Substitutions in a minibinder against a Spo0A C-terminal domain protein

The target is a sporulation initiation factor Spo0A C-terminal domain-containing protein from Lachnospiraceae.

Target sequence: MDKIKQLLLRLGIRSTYKGFLYLAYALTLCMQDESYLLSLYTRLYADVGKHYNVNKDNVEHCLRTVVSTCWDKGNRKFLIKISGYNMTQKPTNGEFIDILYHYLTLHEEISL

Starting binder sequence: MISKEDKIIIEILLSILAIIRHIIYKYLRKNPKKSGSEKIFEKRYKRFLELRRKVIKFIKKLLQ

A model of the two together, with the target as the first chain:
């Protein structure tokens, strides 16, 4: 969780946003069970929503806002850097979560 | 002991992994809510994870 929160802050995502909490917990779930990456709407958002007592559509909307804010007002250059490819468009929620998940697990495995 | 050549190799390998992952995600999961595309995505993404594990293992050897 601490490394996840540090990553989100570095991307320019404010810790006071509900989407910050939802995203941090979503990434925690993915790191515990990577199959969550295969079922975002039906499993991941539902389980995040269950944890925070909100519906999964609310989770999805808050995450889309986080992605948009990161792209428009946050650290877009850092997001593109950690993605490993030359992104020219704002990512979807799934692509965003996938990028962050692989960054976090890479640093866990290689310990740089 | 990491040489300039090893650093370049690592960067290339990580870039290739990122490109493959991007292609799988962008082109095989256009509509994540659609059930029909999920089987192909799951199969390709699982194979990508196997490749990623092998590449990370190789990188760990270079960093020894």
């Amino acid at each position: 969780m601490d490394k996840i929160k540090q990553l989100l802050l570095r991307l320019g995502i404010r810790s006071t946003y509900k989407g910050f909490l939802y995203l941090a917990y979503a990434l925690t779930l993915c790191m515990q069970d990577e199959s969550y990456l295969l079922s975002l709407y039906t499993r991941l958002y539902a389980d995040v929503g269950k944890h925070y007592n909100v519906n999964k559509d609310n989770v999805e909307h808050c995450l889309r806002t986080v992605v948009s804010t990161c792209w428009d007002k946050g650290n877009r250059k850092f997001l593109i850097k950690i993605s490993g490819y030359n992104m020219t468009q704002k990512p979807t929620n799934g692509e965003f979560i996938d990028i962050l998940y692989h960054y976090l697990t890479l640093h866990e495995e290689i310990s740089l | 002991m990491i040489s300039k050549e090893d650093k370049i190799i690592i960067e290339i390998l990580l870039s290739i992994l990122a490109i493959i992952r991007h292609i799988i995600y962008k082109y095989l999961r256009k509509n994540p809510k659609k059930s029909g595309s999920e089987k192909i995505f799951e199969k390709r993404y699982k194979r990508f994870l196997e490749l990623r594990r092998k590449v990370i293992k190789f990188i760990k050897k270079l960093l020894q």

Nothing here is measured: every structure and every effect on binding is a computed prediction.

In trial 1, the model estimates that Leu14Met/Arg21Tyr greatly diminishes binding, so the starting design stays. In the binder's first helix, Leu14 rests against target Leu106, while Arg21 forms a salt bridge with target Asp98, lies against His102 and hydrogen bonds to the Ser83 backbone. The variant cannot be placed reliably on the target. Tyrosine lacks the charge to pair with aspartate, a plausible cause, although the methionine may contribute.

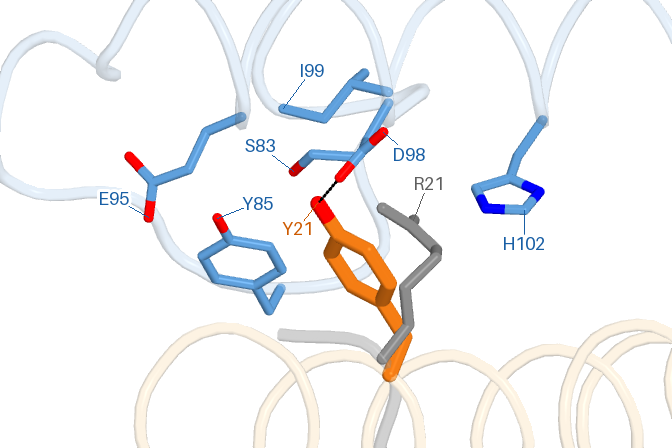
Binder Arg21Tyr near target Ser83, Asp98 and His102, with the old side chain gray, the new one orange and target residues blue. The close-ups each come from a single predicted structure, whose polar contacts are dashed; the text follows the consensus of the predictions, so the two can differ.

In trial 2, the binder bearing Glu11Ala/Tyr25Phe/Glu42Lys is predicted to stick about as well as the starting design, and is not kept. Binder position 11 makes no lasting contact either way, and Phe25 covers target Gly94, Glu95 and Asp98 as tyrosine does. Binder Lys42 adds a hydrogen bond to target Ser39, and binder Arg53 gains a salt bridge to target Glu34. Extra polar contacts need not add up to a net gain.

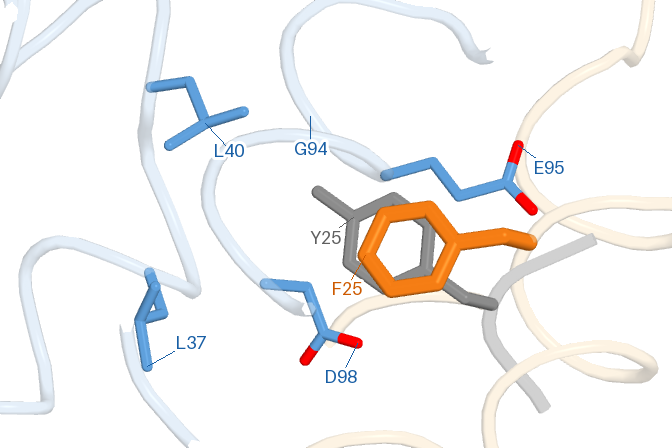
Binder Tyr25Phe beside target Gly94, Glu95 and Asp98.

Trial 3 tests Tyr25Glu/Arg29Lys, and predicted binding is impaired. Binder Glu25 trades the ring's packing on target Gly94, Glu95 and Asp98 for a hydrogen bond to target Thr92. Binder Lys29 loses the arginine's hydrogen bonds to the backbone of target Leu37 and Leu38, and contacts with target His102 also thin out. A carboxylate probably suits this acidic patch poorly, but either substitution could be responsible. Both are dropped.

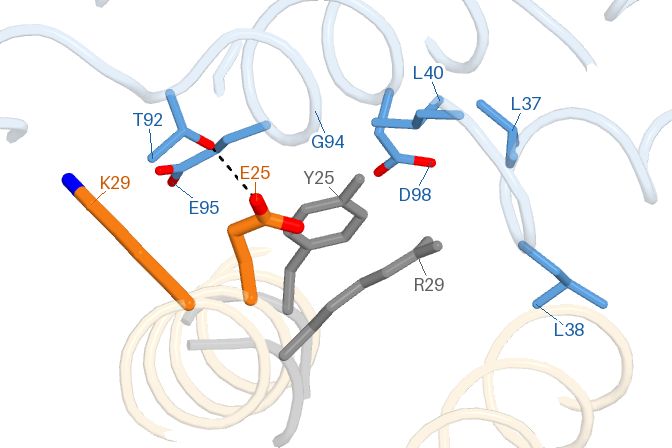
Binder Tyr25Glu/Arg29Lys with target Leu37, Leu38, Thr92, Glu95 and Asp98.

When His22Val/Arg29Ile/Tyr45Ser is applied in trial 4, binding is expected to weaken sharply, and the set is discarded. No dependable arrangement of the complex emerges. Originally, binder His22 hydrogen bonds to target Tyr85 and Glu95, while binder Tyr45, in the second helix, lies on target Leu37 and Leu38 and hydrogen bonds to Asp98 and His102. Valine and isoleucine side chains cannot hydrogen bond, and serine has little reach, so several anchors probably go at once.

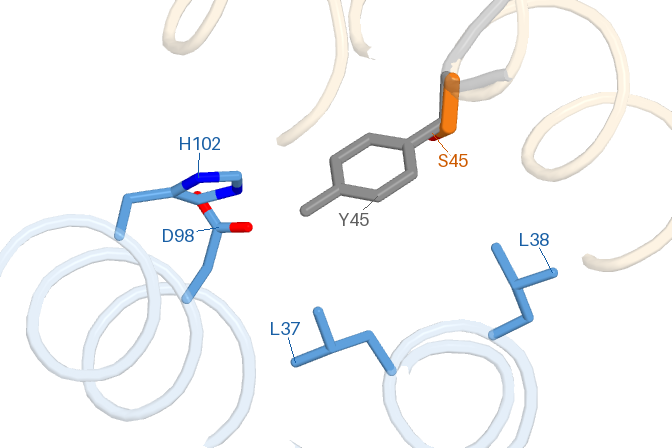
Binder Tyr45Ser, overlaid on the earlier pose, with target Leu37, Leu38, Asp98 and His102.

Carrying Lys26Arg/Arg29Lys/Lys33Phe in trial 5, the modelled complex appears about as stable as the starting one, which is retained. Binder Arg26 reaches target Gln89 and forms a salt bridge with Glu95, where lysine only grazes Gln89. However, binder position 29 loses its bonds to the target backbone, position 33 leaves target Tyr41, and binder His22 loses its bond to target Glu95. The gains and losses may cancel.

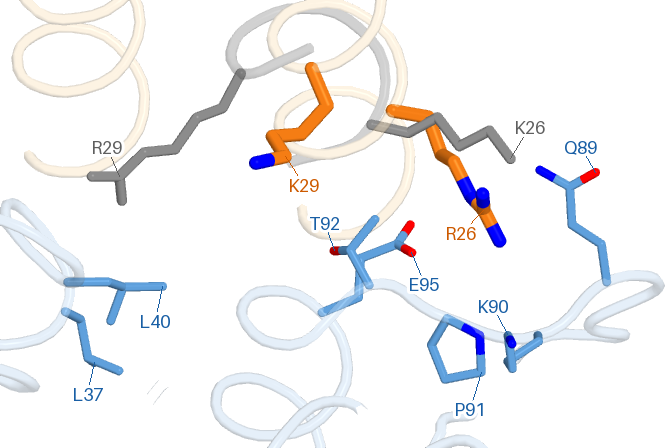
Binder Lys26Arg/Arg29Lys near target Leu37, Gln89 and Glu95.

For trial 6, the model estimates that Arg21Lys/Lys60Tyr diminishes binding, so neither is kept. The variant's placement is uncertain, leaving only the old contacts to reason from. Tyrosine cannot reproduce the salt bridge from binder Lys60 to target Glu109. Lysine at binder position 21 preserves the charge but lacks arginine's broad guanidinium group, which may be needed to engage target Ser83, Asp98 and His102 together.

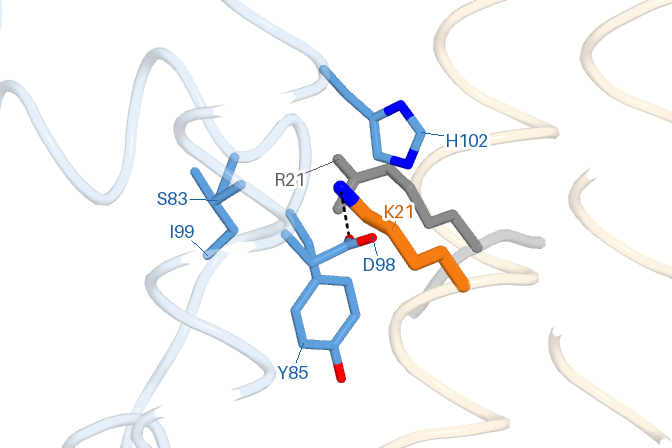
Binder Arg21Lys among target Ser83, Asp98 and His102.

In trial 7, the binder bearing Ile59Arg/Lys60Tyr is predicted to stick far worse than the starting design, and is set aside. Binder Ile59 normally meets target Ile110, next to the salt bridge between binder Lys60 and target Glu109. The new contacts cannot be read with confidence, but putting charge at a hydrophobic contact while removing it from an ion pair plausibly loosens this end of the helix.

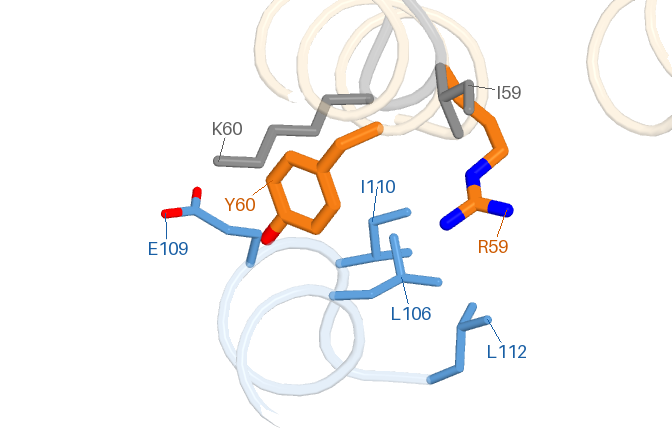
Binder Ile59Arg/Lys60Tyr, overlaid on the earlier pose, with target Leu106, Glu109, Ile110 and Leu112.

Trial 8 introduces Lys33Arg/Ile59Arg, and computed binding is impaired. Binder Arg33 loses the contact with target Tyr41, and binder Arg59 leans on target Leu106 instead of Ile110. Binder Lys60, though unchanged, loses its salt bridge to target Glu109. This fits a preference for a hydrophobic residue at position 59, without separating it from the loop substitution at 33. The starting design remains the best design so far.

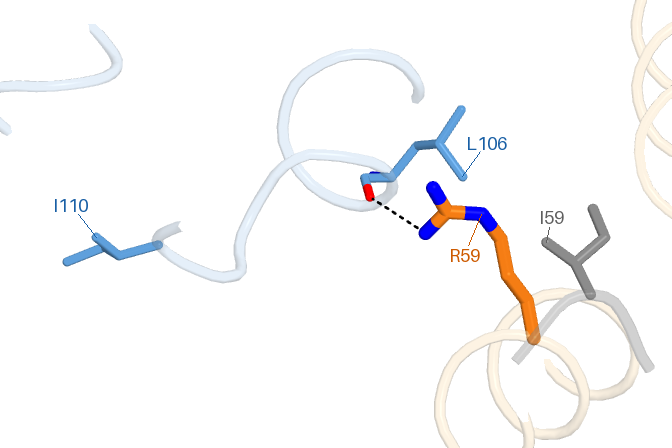
Binder Ile59Arg beside target Leu106 and Ile110.

When Tyr25Phe is applied alone in trial 9, binding is expected to strengthen, and this becomes the best design so far. The ring still covers target Gly94, Glu95 and Asp98, but the binder shifts. Its Arg21 switches salt bridge from target Asp98 to Glu95 and leaves His102 for Ile99, while its Leu49 gains target Leu37. Removing the hydroxyl may let the helices settle more favorably. The same substitution brings no net gain in trial 2, so its companions there may mask the benefit.

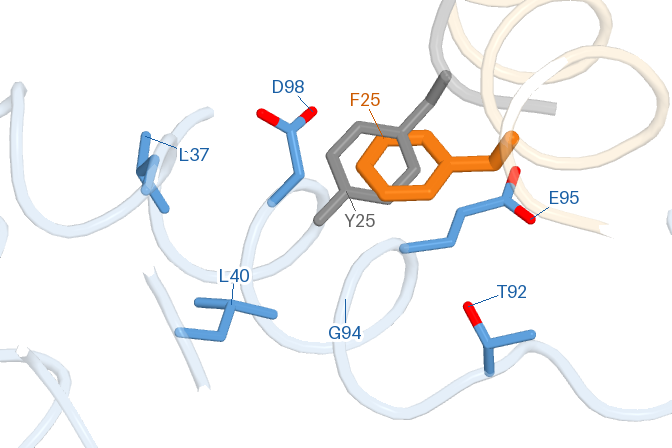
Binder Tyr25Phe with target Thr92, Gly94, Glu95 and Asp98.

Carrying Ile16Leu in trial 10, the modelled complex appears about as stable as that of the best design so far. Neither side chain steadily touches the target, and the two are alike in size and hydrophobicity, which probably explains the indifference. The binder keeps Ile16.

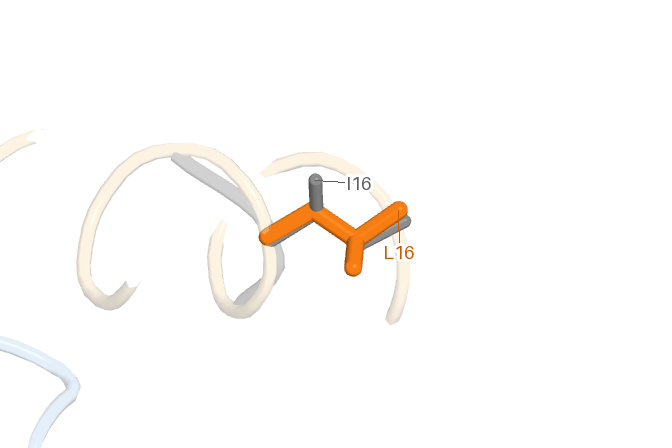
Binder Ile16Leu, with no target residue close enough to draw.

In trial 11, the model estimates that Phe25Arg/Arg52Thr greatly diminishes binding, and the pair is dropped. No trustworthy bound position is found. Threonine cannot replace the salt bridge from binder Arg52 to target Asp98 and is probably too short to reach target His102. Arginine at binder position 25 might seem suited to the acidic surroundings, but it sacrifices the ring, and any attraction fails to rescue this pair.

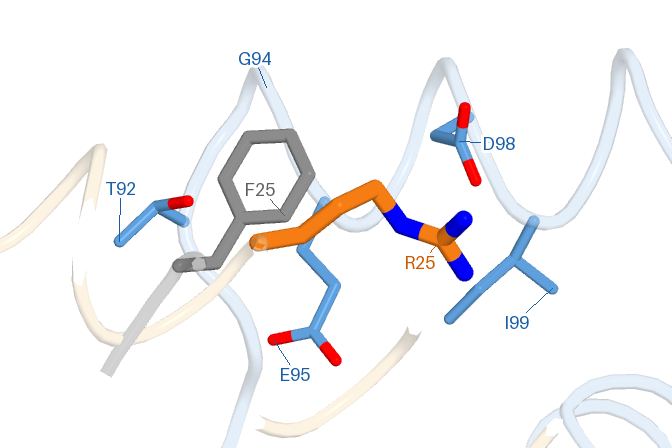
Binder Phe25Arg, overlaid on the earlier pose, with target Gly94, Glu95 and Asp98.

In trial 12, the binder bearing Lys54Glu is predicted to stick about as well as the best design so far, which stays. Neither residue has a lasting target contact, so even a charge reversal seems to matter little here.

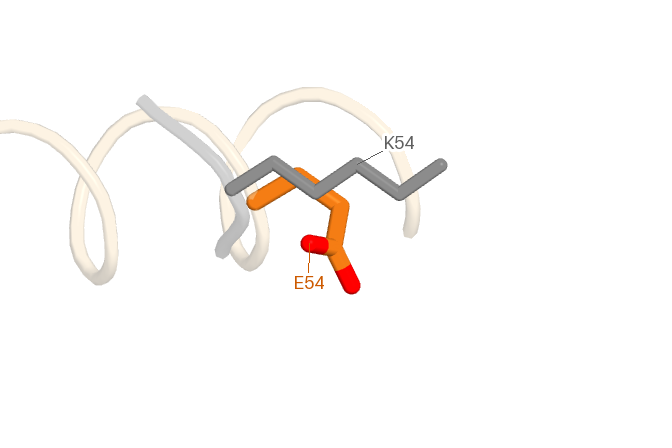
Binder Lys54Glu, with no target residue within drawing range.

Trial 13 makes Leu49Val/Arg52Leu, and predicted binding is severely impaired, so neither is adopted. Binder Leu49 spans target Glu34, Leu37 and Leu38, which the shorter valine may not reach, and leucine at binder position 52 cannot pair with target Asp98. The variant's own contacts are unresolved. Together with trial 11, this suggests that binder Arg52 matters, though neither trial changes it alone.

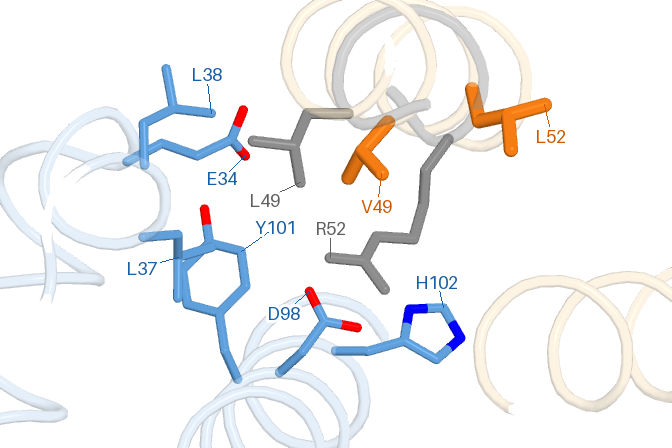
Binder Leu49Val/Arg52Leu, overlaid on the earlier pose, with target Glu34, Leu37, Leu38, Asp98 and His102.

When Ala18Pro/Phe25Leu is applied in trial 14, binding is expected to weaken, and the pair is rejected. Binder Pro18 still touches target Gly84, while binder Leu25 keeps target Glu95 and Asp98 but loses Gly94, and the binder shifts. Proline lacks the backbone hydrogen that helps hold a helix together, and leucine may cover a glycine less well than a flat ring does. Either could account for the loss.

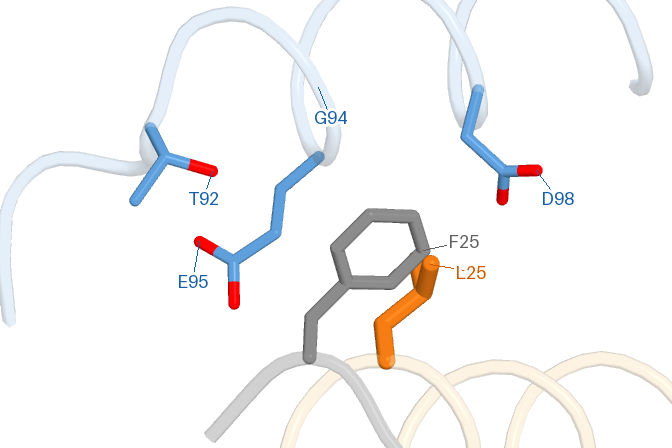
Binder Phe25Leu beside target Gly94, Glu95 and Asp98.

Carrying Leu14Gly/Ala18Leu in trial 15, the modelled complex appears less stable than that of the best design so far, which stands. Binder Gly14 gives up target Leu106, while binder Leu18 keeps target Gly84 and adds His102. Binder Ile10 and Leu17 also gain contacts, though others are lost. The new packing apparently cannot offset those losses or glycine's tendency to loosen a helix.

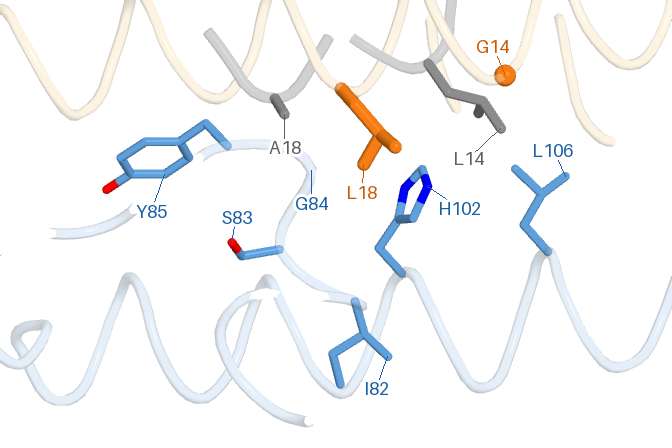
Binder Leu14Gly/Ala18Leu with target Gly84, His102 and Leu106.

For trial 16, the model estimates that Ile12Arg/Ser15Lys/Tyr27Trp boosts binding, and all three are carried forward. Binder Ser15 only brushes target Gly84, whereas the longer lysine hydrogen bonds to its backbone. Binder Arg21 returns to target Asp98 and His102, and binder Arg29 settles against target Gln89. Lys15 offers the most direct explanation, but Arg12 and Trp27, which make no steady target contact, could act through the binder's fold or charge.

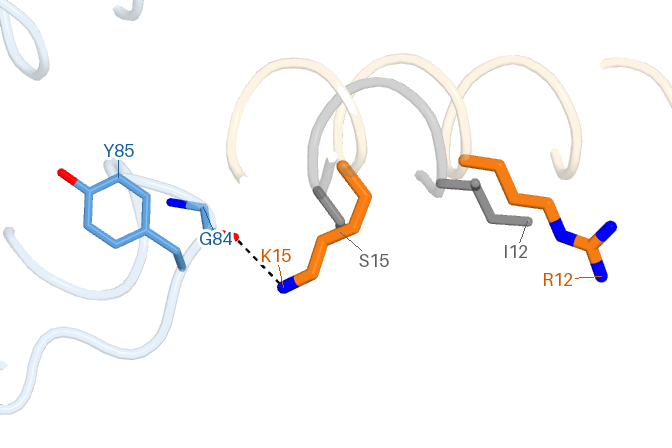
Binder Ile12Arg/Ser15Lys with target Gly84 and Tyr85.

In trial 17, the binder bearing Phe25Asp/Lys46Leu/Ile56Leu is predicted to stick far worse than the best design so far, and is discarded. Binder Asp25 puts a negative charge next to target Glu95. Binder Leu46 still meets target Leu38, but binder Leu56 leaves target Glu109 and only skims nearby residues, and binder Lys15 loses its hydrogen bond. Repulsion and loss of the ring are likely contributors, consistent with the glutamate in trial 3.

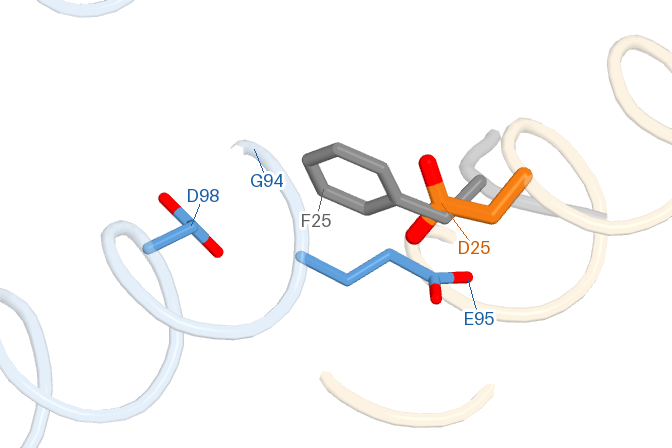
Binder Phe25Asp facing target Gly94, Glu95 and Asp98.

Trial 18 tests Ile19Glu/Glu42Lys, and predicted binding is improved, so both are kept. The contacts do not explain this. Binder position 19 has no steady partner before or after, binder Lys42 merely grazes target Leu38 and Ser39, and binder Phe48 loses target His102. Glu42Lys also appears in the neutral trial 2, so it cannot be credited alone.

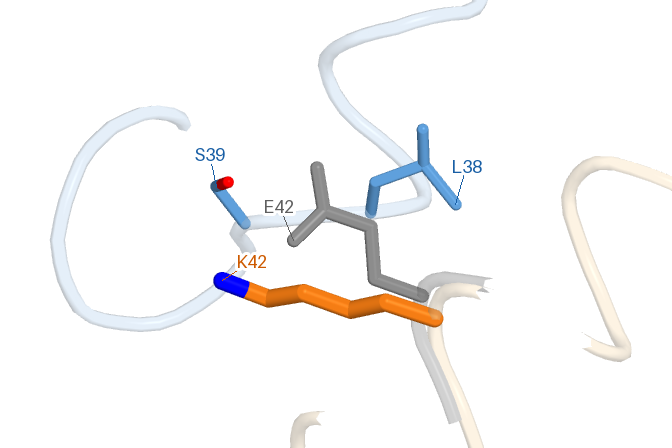
Binder Glu42Lys near target Leu38 and Ser39.

The best design overall carries Ile12Arg/Ser15Lys/Ile19Glu/Tyr25Phe/Tyr27Trp/Glu42Lys. It is predicted to bind far better than the starting design, with a confidently modelled interface.

Final binder sequence: MISKEDKIIIERLLKILAEIRHIIFKWLRKNPKKSGSEKIFKKRYKRFLELRRKVIKFIKKLLQ

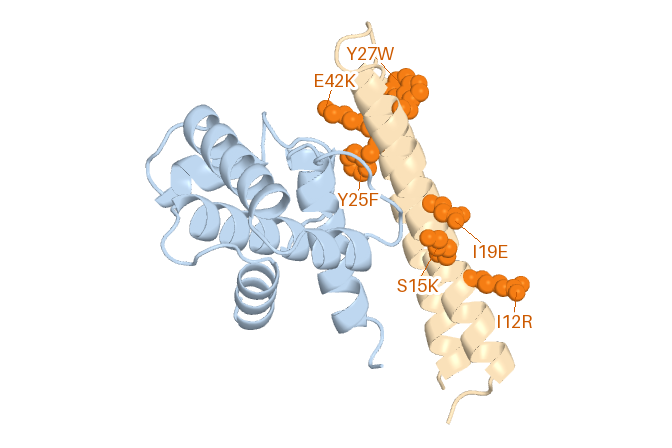
The whole final complex, with the target pale blue, the binder pale orange and side chains that differ from the start as orange spheres.

The predictions favor a binder that meets this target's acidic surface with positive charges set around aromatic and hydrophobic packing. On the first helix, the clearest preference is phenylalanine at position 25, over target Gly94, Glu95 and Asp98. Around it, binder Arg21 pairs with target Asp98, binder Arg29 engages target Gln89 and Glu95, and binder His22 lies on target Tyr85. Binder Lys15 and Ala18 meet target Gly84, and binder Leu14 covers target Leu106.

On the second helix, the favored design uses Tyr45 to link target Leu37 and Leu38 with Asp98 and His102, and its Arg52 hydrogen bonds to target His102 and Thr105. Binder Arg53 and Lys60 pair with target Glu34 and Glu109 respectively, while binder Leu49, Ile56 and Ile59 supply aliphatic packing.

The predictions disfavor acidic or other nonaromatic residues at binder position 25, replacement of Arg21, Tyr45, Arg52 or Lys60, arginine at 59, and glycine or proline on the first helix's contact face. These warnings come from combined substitutions, so each is an inference. Binder positions 16 and 54, away from the interface, tolerate the substitutions tried.